# Reading the interface of a minibinder for an HPr family protein

The surface this binder covers combines a largely hydrophobic helical patch with the edge of a neighbouring strand. It belongs to an HPr family phosphocarrier protein from a Clostridiaceae bacterium. The binder has 74 residues, folded into three helices and a short strand.

Target sequence: MQRCQILLSSIERVKNFVRLVNQYPGQISIVSGPYVVDAKSIMGIFSLNLNEPVTVEMRDDVPAELMERLAPFSICQNNPDQQA

Starting binder: MSKEELKKDFEELRTLFREIIDSDDEEEEERLYRRFLRTFDRIERLIKKYPNDEEIKEIARKEFEKISLRKREQ

Predicted structure:
């Protein structure tokens, strides 16, 4: 299983994310706080707190290329090399 | 009645969802989405207020299933 953190801080970003994940087979979930939602369900995603990062979980049946295509939604973490 | 309020709140969520999807105006989308979140928060509070009410739990379970959302289990 692969995981990444994303930020979907606008309705447009949510719409684009859902369009992207619907191009791929397999089980893709979003985890936020106490909730798990199917990443292909835009209404379920709207119910999450989108002002904070959420975790995308991709099961083994999801093509690995999706992880690369999620890069535009991925949050930037502190880069230790830049601070060091 | 609490269960009727809960059903109405879920109906409002669905109405707001459709309006958000159909909107072309970013500011209108943001206003509608804030109402959506407030309605969802009201739903959460109703469910928490009646943790032992099996009818409320069943309504919530069915409605969350319709939008592919579930709570993580203990």

All structures and binding effects here are model predictions, so experiments might show something different. Each design is made from, and compared with, the template: the best binder so far, beginning with the starting sequence.

## Design 1: K71G

Problem: What happens when Lys71, in the binder's strand, becomes glycine?

Solution: The swap is predicted to be severely damaging. Lys71 lies against the target's Tyr35, whereas the glycine variant cannot be placed reliably. Removing the side chain probably costs that packing and loosens the strand.

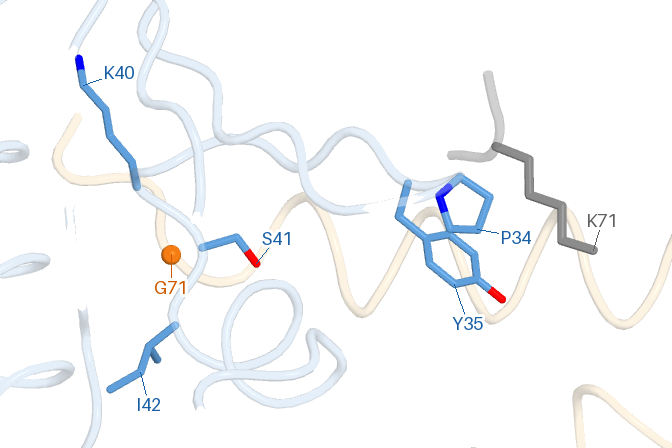
K71G on the template's pose near target Pro34 and Tyr35, with the old side chain gray, the new residue orange and target residues blue. The close-ups each come from a single predicted structure, whose polar contacts are dashed; only those that persist from model to model count as bonds in the text.

## Design 2: I20R

Problem: How does arginine fare in place of Ile20 in the binder's first helix?

Solution: This design is predicted to bind far worse. Ile20 nestles against the target's Ile11 and Phe46, and with arginine the binding mode becomes uncertain. A long, charged side chain is probably a poor match for these greasy neighbours.

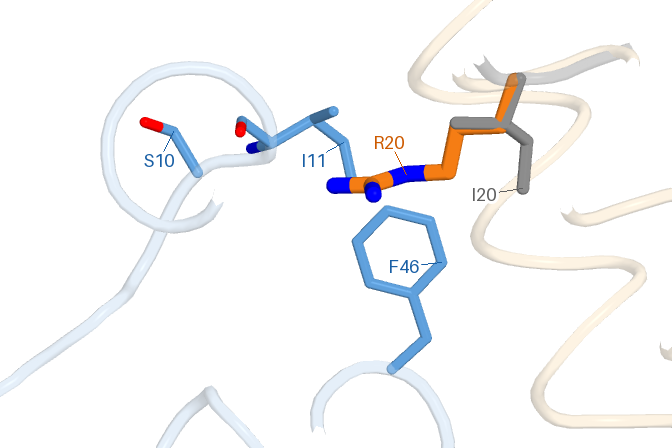
I20R overlaid on the template's pose, beside target Ile11 and Phe46.

## Design 3: E29R+F40K

Problem: What follows if Glu29 and Phe40, in the binder's second helix, become arginine and lysine?

Solution: The pair is predicted to be damaging. Glu29 touches the target's Ile11 and forms a salt bridge with its Lys15, while Phe40 rests on its Tyr35 and Ser47. No dependable arrangement emerges for the variant. Charge reversal, lost aromatic packing or both could be responsible.

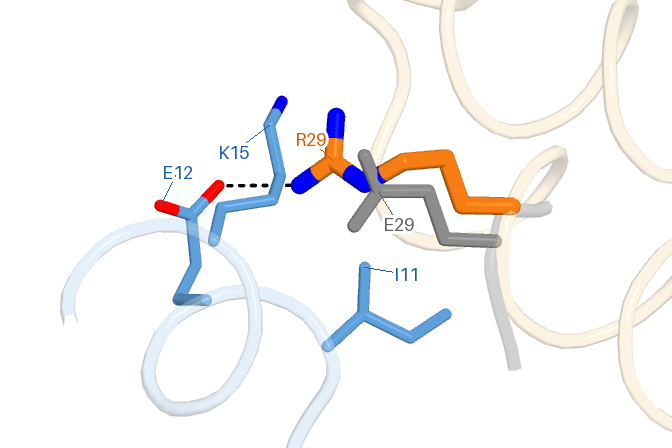
E29R with target Ile11, Glu12 and Lys15.

## Design 4: Y33F

Problem: What is the effect of removing the hydroxyl from Tyr33 in the binder's second helix?

Solution: Binding is predicted to be much worse. Tyr33 fits against the target's Ile11, Phe46 and Leu50 and hydrogen-bonds to the backbone of Phe46 and Leu48. Phenylalanine keeps the ring, yet the model cannot settle on a complex. The hydroxyl's hydrogen bonds therefore seem to anchor this region.

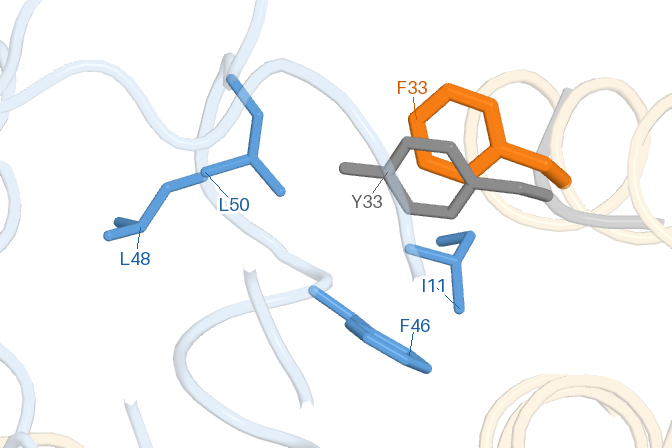
Y33F superimposed on the template's pose, among target Ile11, Phe46, Leu48 and Leu50.

## Design 5: L69F

Problem: How does the binder respond when Leu69 in its strand becomes phenylalanine?

Solution: The change is predicted to be highly damaging. Leu69 leans on the target's Tyr35, but the variant finds no convincing fit. Both side chains are hydrophobic, so shape is the likely issue: a broad, rigid ring may not suit the space.

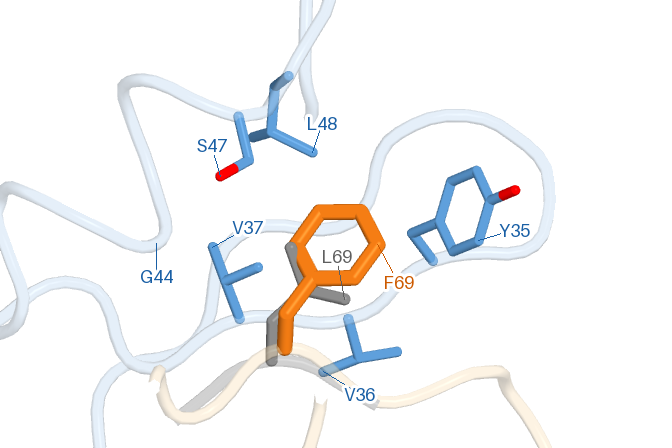
L69F near target Tyr35, Val37, Gly44 and Ser47.

## Design 6: Y33R

Problem: What does arginine, another hydrogen-bond donor, do in place of the binder's Tyr33?

Solution: It is predicted to bind far worse, and its docking is unresolved. The swap removes the ring from the target's Ile11, Phe46 and Leu50 and brings a charge to them. Together with Y33F, this suggests that the site needs both ring and hydroxyl.

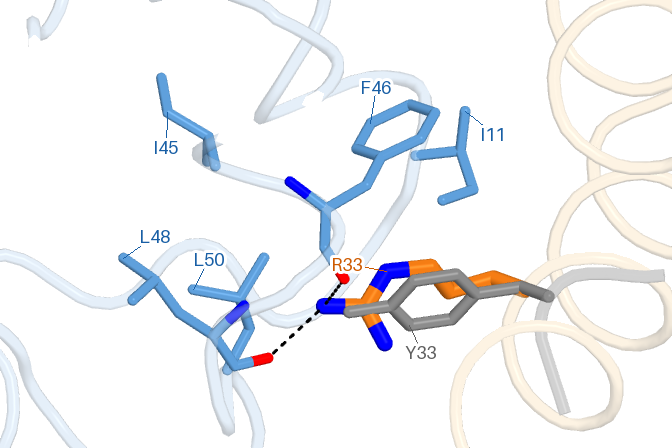
Y33R among target Ile11, Phe46, Leu48 and Leu50.

## Design 7: L13A

Problem: What comes of shortening Leu13, in the binder's first helix, to alanine?

Solution: The swap is predicted to be damaging, leaving the binder's placement in doubt. Leu13 only grazes the target's Met43, so direct contact explains little. It may instead help hold the binder's helices together.

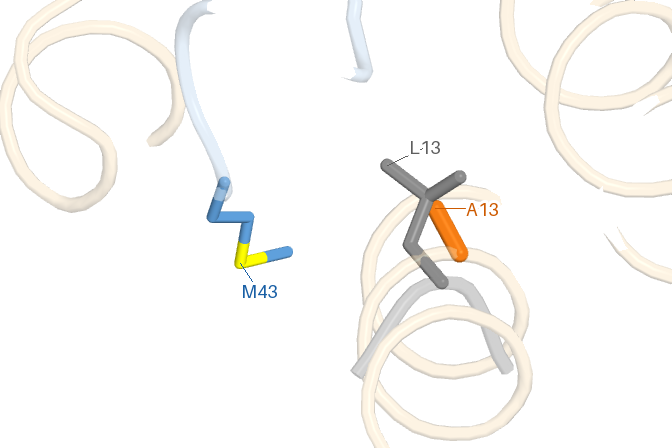
L13A beside target Met43.

## Design 8: E29K

Problem: What happens when the binder's Glu29 alone becomes lysine?

Solution: This design is predicted to bind worse. Lys29 still touches the target's Ile11 and gains a salt bridge to its Glu12. However, the bridge to the target's Lys15 gives way to positive charges sitting close together, which apparently outweighs the gain.

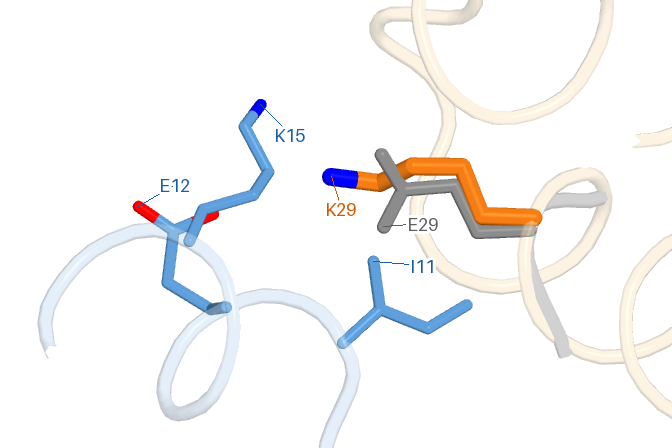
E29K with target Ile11, Glu12 and Lys15.

## Design 9: L13I+E29Y

Problem: How do isoleucine at binder position 13 and tyrosine at 29 fare together?

Solution: The combination is predicted to be damaging. Ile13, like leucine, merely brushes the target's Met43. Tyr29 lies against the target's Ser10 and Ile11 but makes no salt bridge to Lys15.

Elsewhere, binder Ile67 gains a backbone hydrogen bond with target Gly44, and binder Leu69 reaches target Val37. Meanwhile, binder Phe36 loses target Met43, and binder Phe40 and Glu44 stop packing against target Tyr35. The missing salt bridge is a plausible cause, though the swaps cannot be separated.

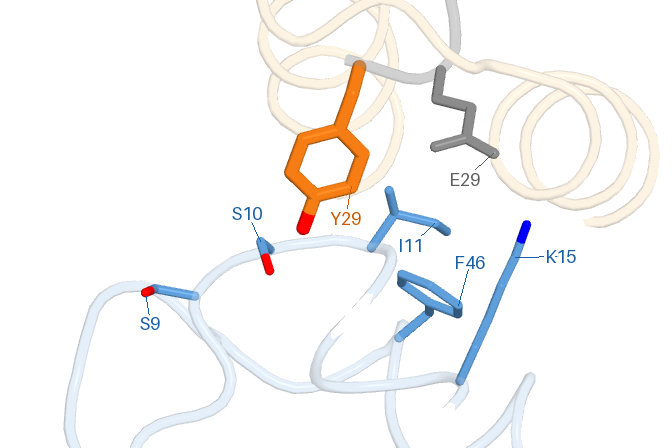
E29Y near target Ser10, Ile11 and Lys15.

## Design 10: L37F

Problem: What if Leu37, in the binder's second helix, becomes phenylalanine?

Solution: Much worse binding is predicted, with no trustworthy model of the complex. Leu37 makes only glancing contact with the target's Phe46 and Leu48, which does not account for so large an effect. The ring may crowd the interface or the binder's own core.

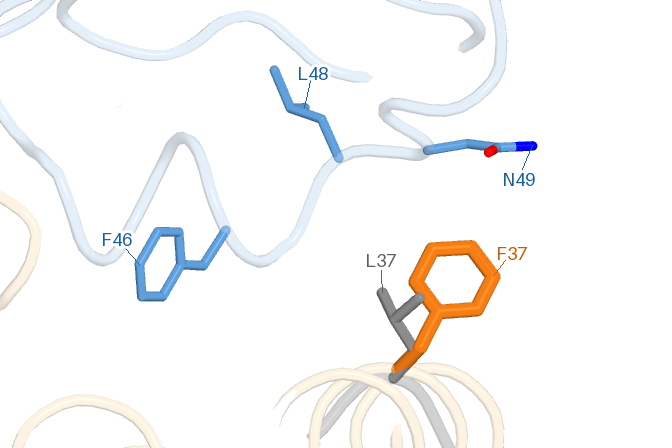
L37F laid over the template's pose, near target Phe46, Leu48 and Asn49.

## Design 11: S23H+E44I

Problem: What results when the binder's loop residue Ser23 becomes histidine and Glu44, in its second helix, becomes isoleucine?

Solution: Together they are predicted to be damaging, and the binder's position is unclear. Ser23 hardly reaches the target's Lys15, while Glu44 both touches and hydrogen-bonds to the target's Tyr35. An isoleucine side chain cannot make that bond, a possible explanation, although histidine may also contribute.

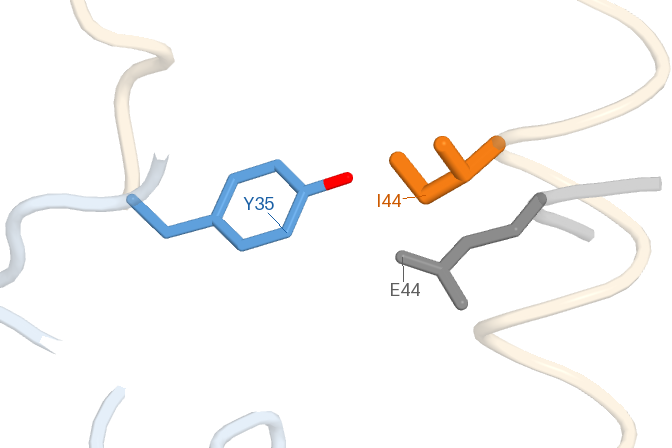
E44I beside target Tyr35.

## Design 12: F17M

Problem: How does methionine compare with Phe17 in the binder's first helix?

Solution: The variant is predicted to bind far worse. Phe17 presses against the target's Ile42, Met43 and Phe46, whereas methionine yields no reliable docking. A slender, flexible chain probably cannot replace the ring's broad face.

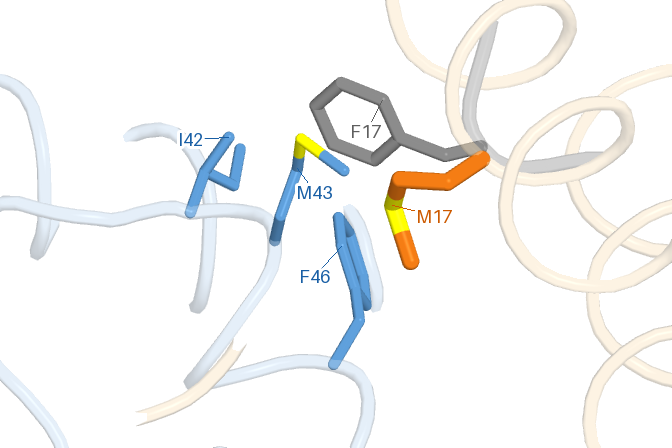
F17M among target Ile42, Met43 and Phe46.

## Design 13: L13F

Problem: What does enlarging the binder's Leu13 to phenylalanine do?

Solution: This swap is predicted to be damaging, and the complex is poorly defined. Leucine's faint contact with the target's Met43 offers little explanation. Since both smaller and larger replacements fare worse, the position may call for leucine's particular shape.

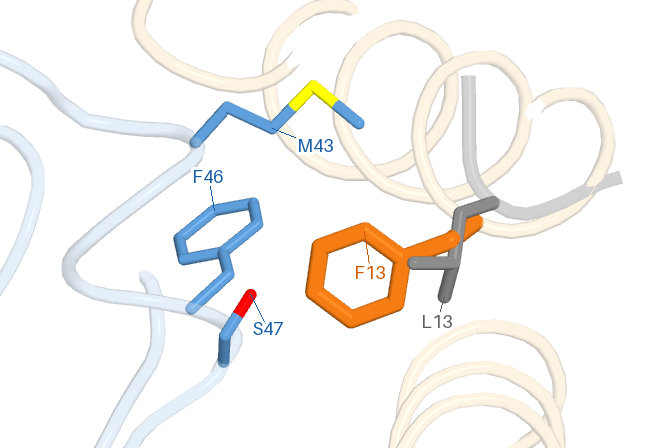
L13F set onto the template's pose, near target Met43, Phe46 and Ser47.

## Design 14: K71R

Problem: What happens when Lys71 in the binder's strand becomes arginine?

Solution: The swap is predicted to be advantageous, and this design becomes the template. Arg71 keeps the contact with the target's Tyr35, and its flat guanidinium group may suit the ring better. As with K71G, the result suggests that side-chain coverage matters here. Elsewhere, binder Leu13 now packs against target Met43 and binder Leu69 against target Val37, while binder Arg72 loses target Val31.

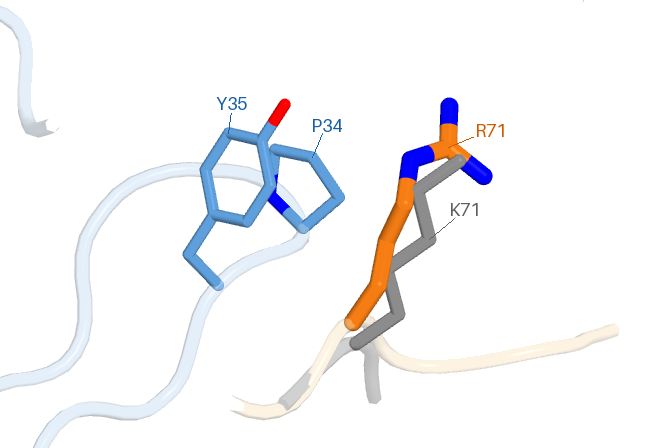
K71R beside target Pro34 and Tyr35.

## Design 15: S68G

Problem: How does glycine fare in place of Ser68, in the loop before the binder's strand?

Solution: This design is predicted to bind better, so S68G joins K71R in the template. The backbone hydrogen bond to the target's Asp38 remains, and binder Arg72 regains target Val31. Unchanged local contacts do not explain the gain, but glycine may ease the turn into the strand.

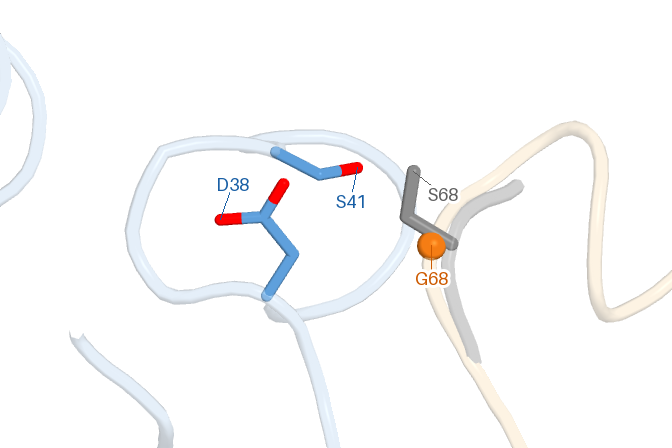
S68G near target Asp38 and Ser41.

## Design 16: I67M+L69M

Problem: What follows when Ile67, in the binder's third helix, and Leu69, in its strand, both become methionine?

Solution: The pair is predicted to be advantageous, and both swaps enter the template. Met67 keeps the backbone hydrogen bond to the target's Ser41 and the contact with its Met43, while packing against its Gly44 gives way to a backbone hydrogen bond. Met69 retains the target's Tyr35 and Val37 and extends to Gly44 and Ser47. Binder Phe64 also gains target Tyr35, while binder Arg72 again loses target Val31.

Flexible methionine may follow a contour at position 69 that phenylalanine could not, but neither swap can be credited alone.

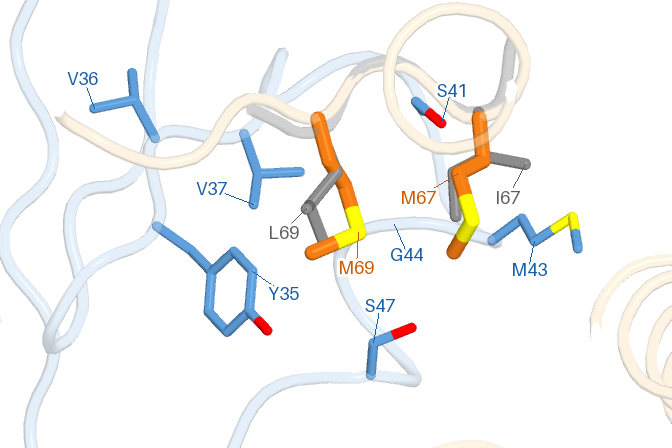
I67M+L69M among target Tyr35, Val37, Ser41, Met43, Gly44 and Ser47.

## Design 17: R72K

Problem: What is the effect of lysine in place of Arg72, just beyond the binder's strand?

Solution: The swap is predicted to be tolerated, with essentially no change, so the template keeps arginine. Both residues hydrogen-bond to the backbone of the target's Gly33 and Pro34 and rest against its Pro34 and Val36. Either long, basic side chain seems adequate.

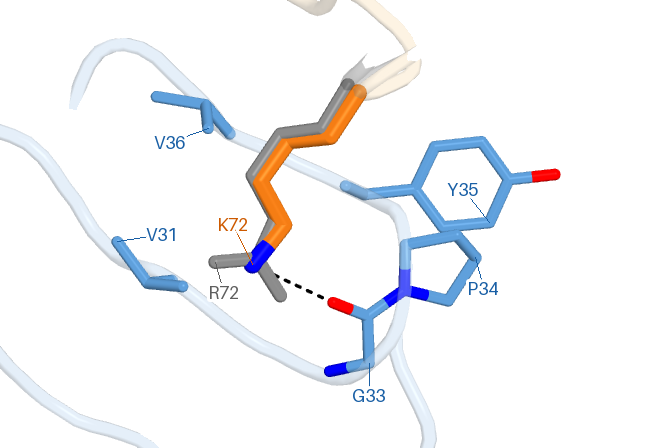
R72K near target Gly33, Pro34 and Val36.

## What this target wants from a binder

The best design overall is design 16, carrying I67M+S68G+L69M+K71R. It is predicted to bind far better than the starting binder, and its interface is modelled with confidence.

Final binder: MSKEELKKDFEELRTLFREIIDSDDEEEEERLYRRFLRTFDRIERLIKKYPNDEEIKEIARKEFEKMGMRRREQ

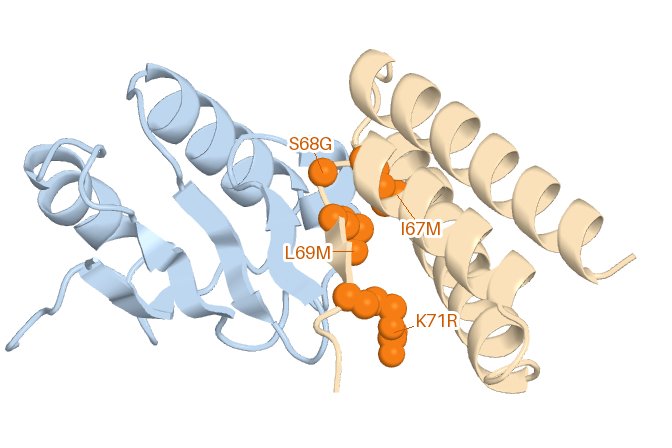
The final complex, with the target pale blue, the binder pale orange and side chains that differ from the start as orange spheres.

Over the target's Ile11, Ile42, Met43 and Phe46, the predictions favor closely fitted hydrophobic binder residues: an aromatic Phe17, an aliphatic Ile20 and a Tyr33 whose hydroxyl reaches the target's backbone. They also favor keeping the binder's Leu13 and Leu37, and an acidic Glu29 opposite the target's Lys15. Binder Arg14, Ile21 and Phe36 contact this patch too, but were never swapped.

Along the target's strand, the predictions favor backbone pairing through binder Gly68, Arg70 and position 72, where arginine and lysine serve about equally. Methionines at 67 and 69 are favored as a pair, and Arg71 is preferred against the target's Tyr35. Binder Phe40 and Glu44 also meet that tyrosine, though each was changed only alongside another swap.

The predictions argue against positive charge at binder positions 20, 29 and 33, phenylalanine at 13, 37 and 69, and giving up the ring at 17, the hydroxyl at 33 or side-chain bulk at 13 and 71.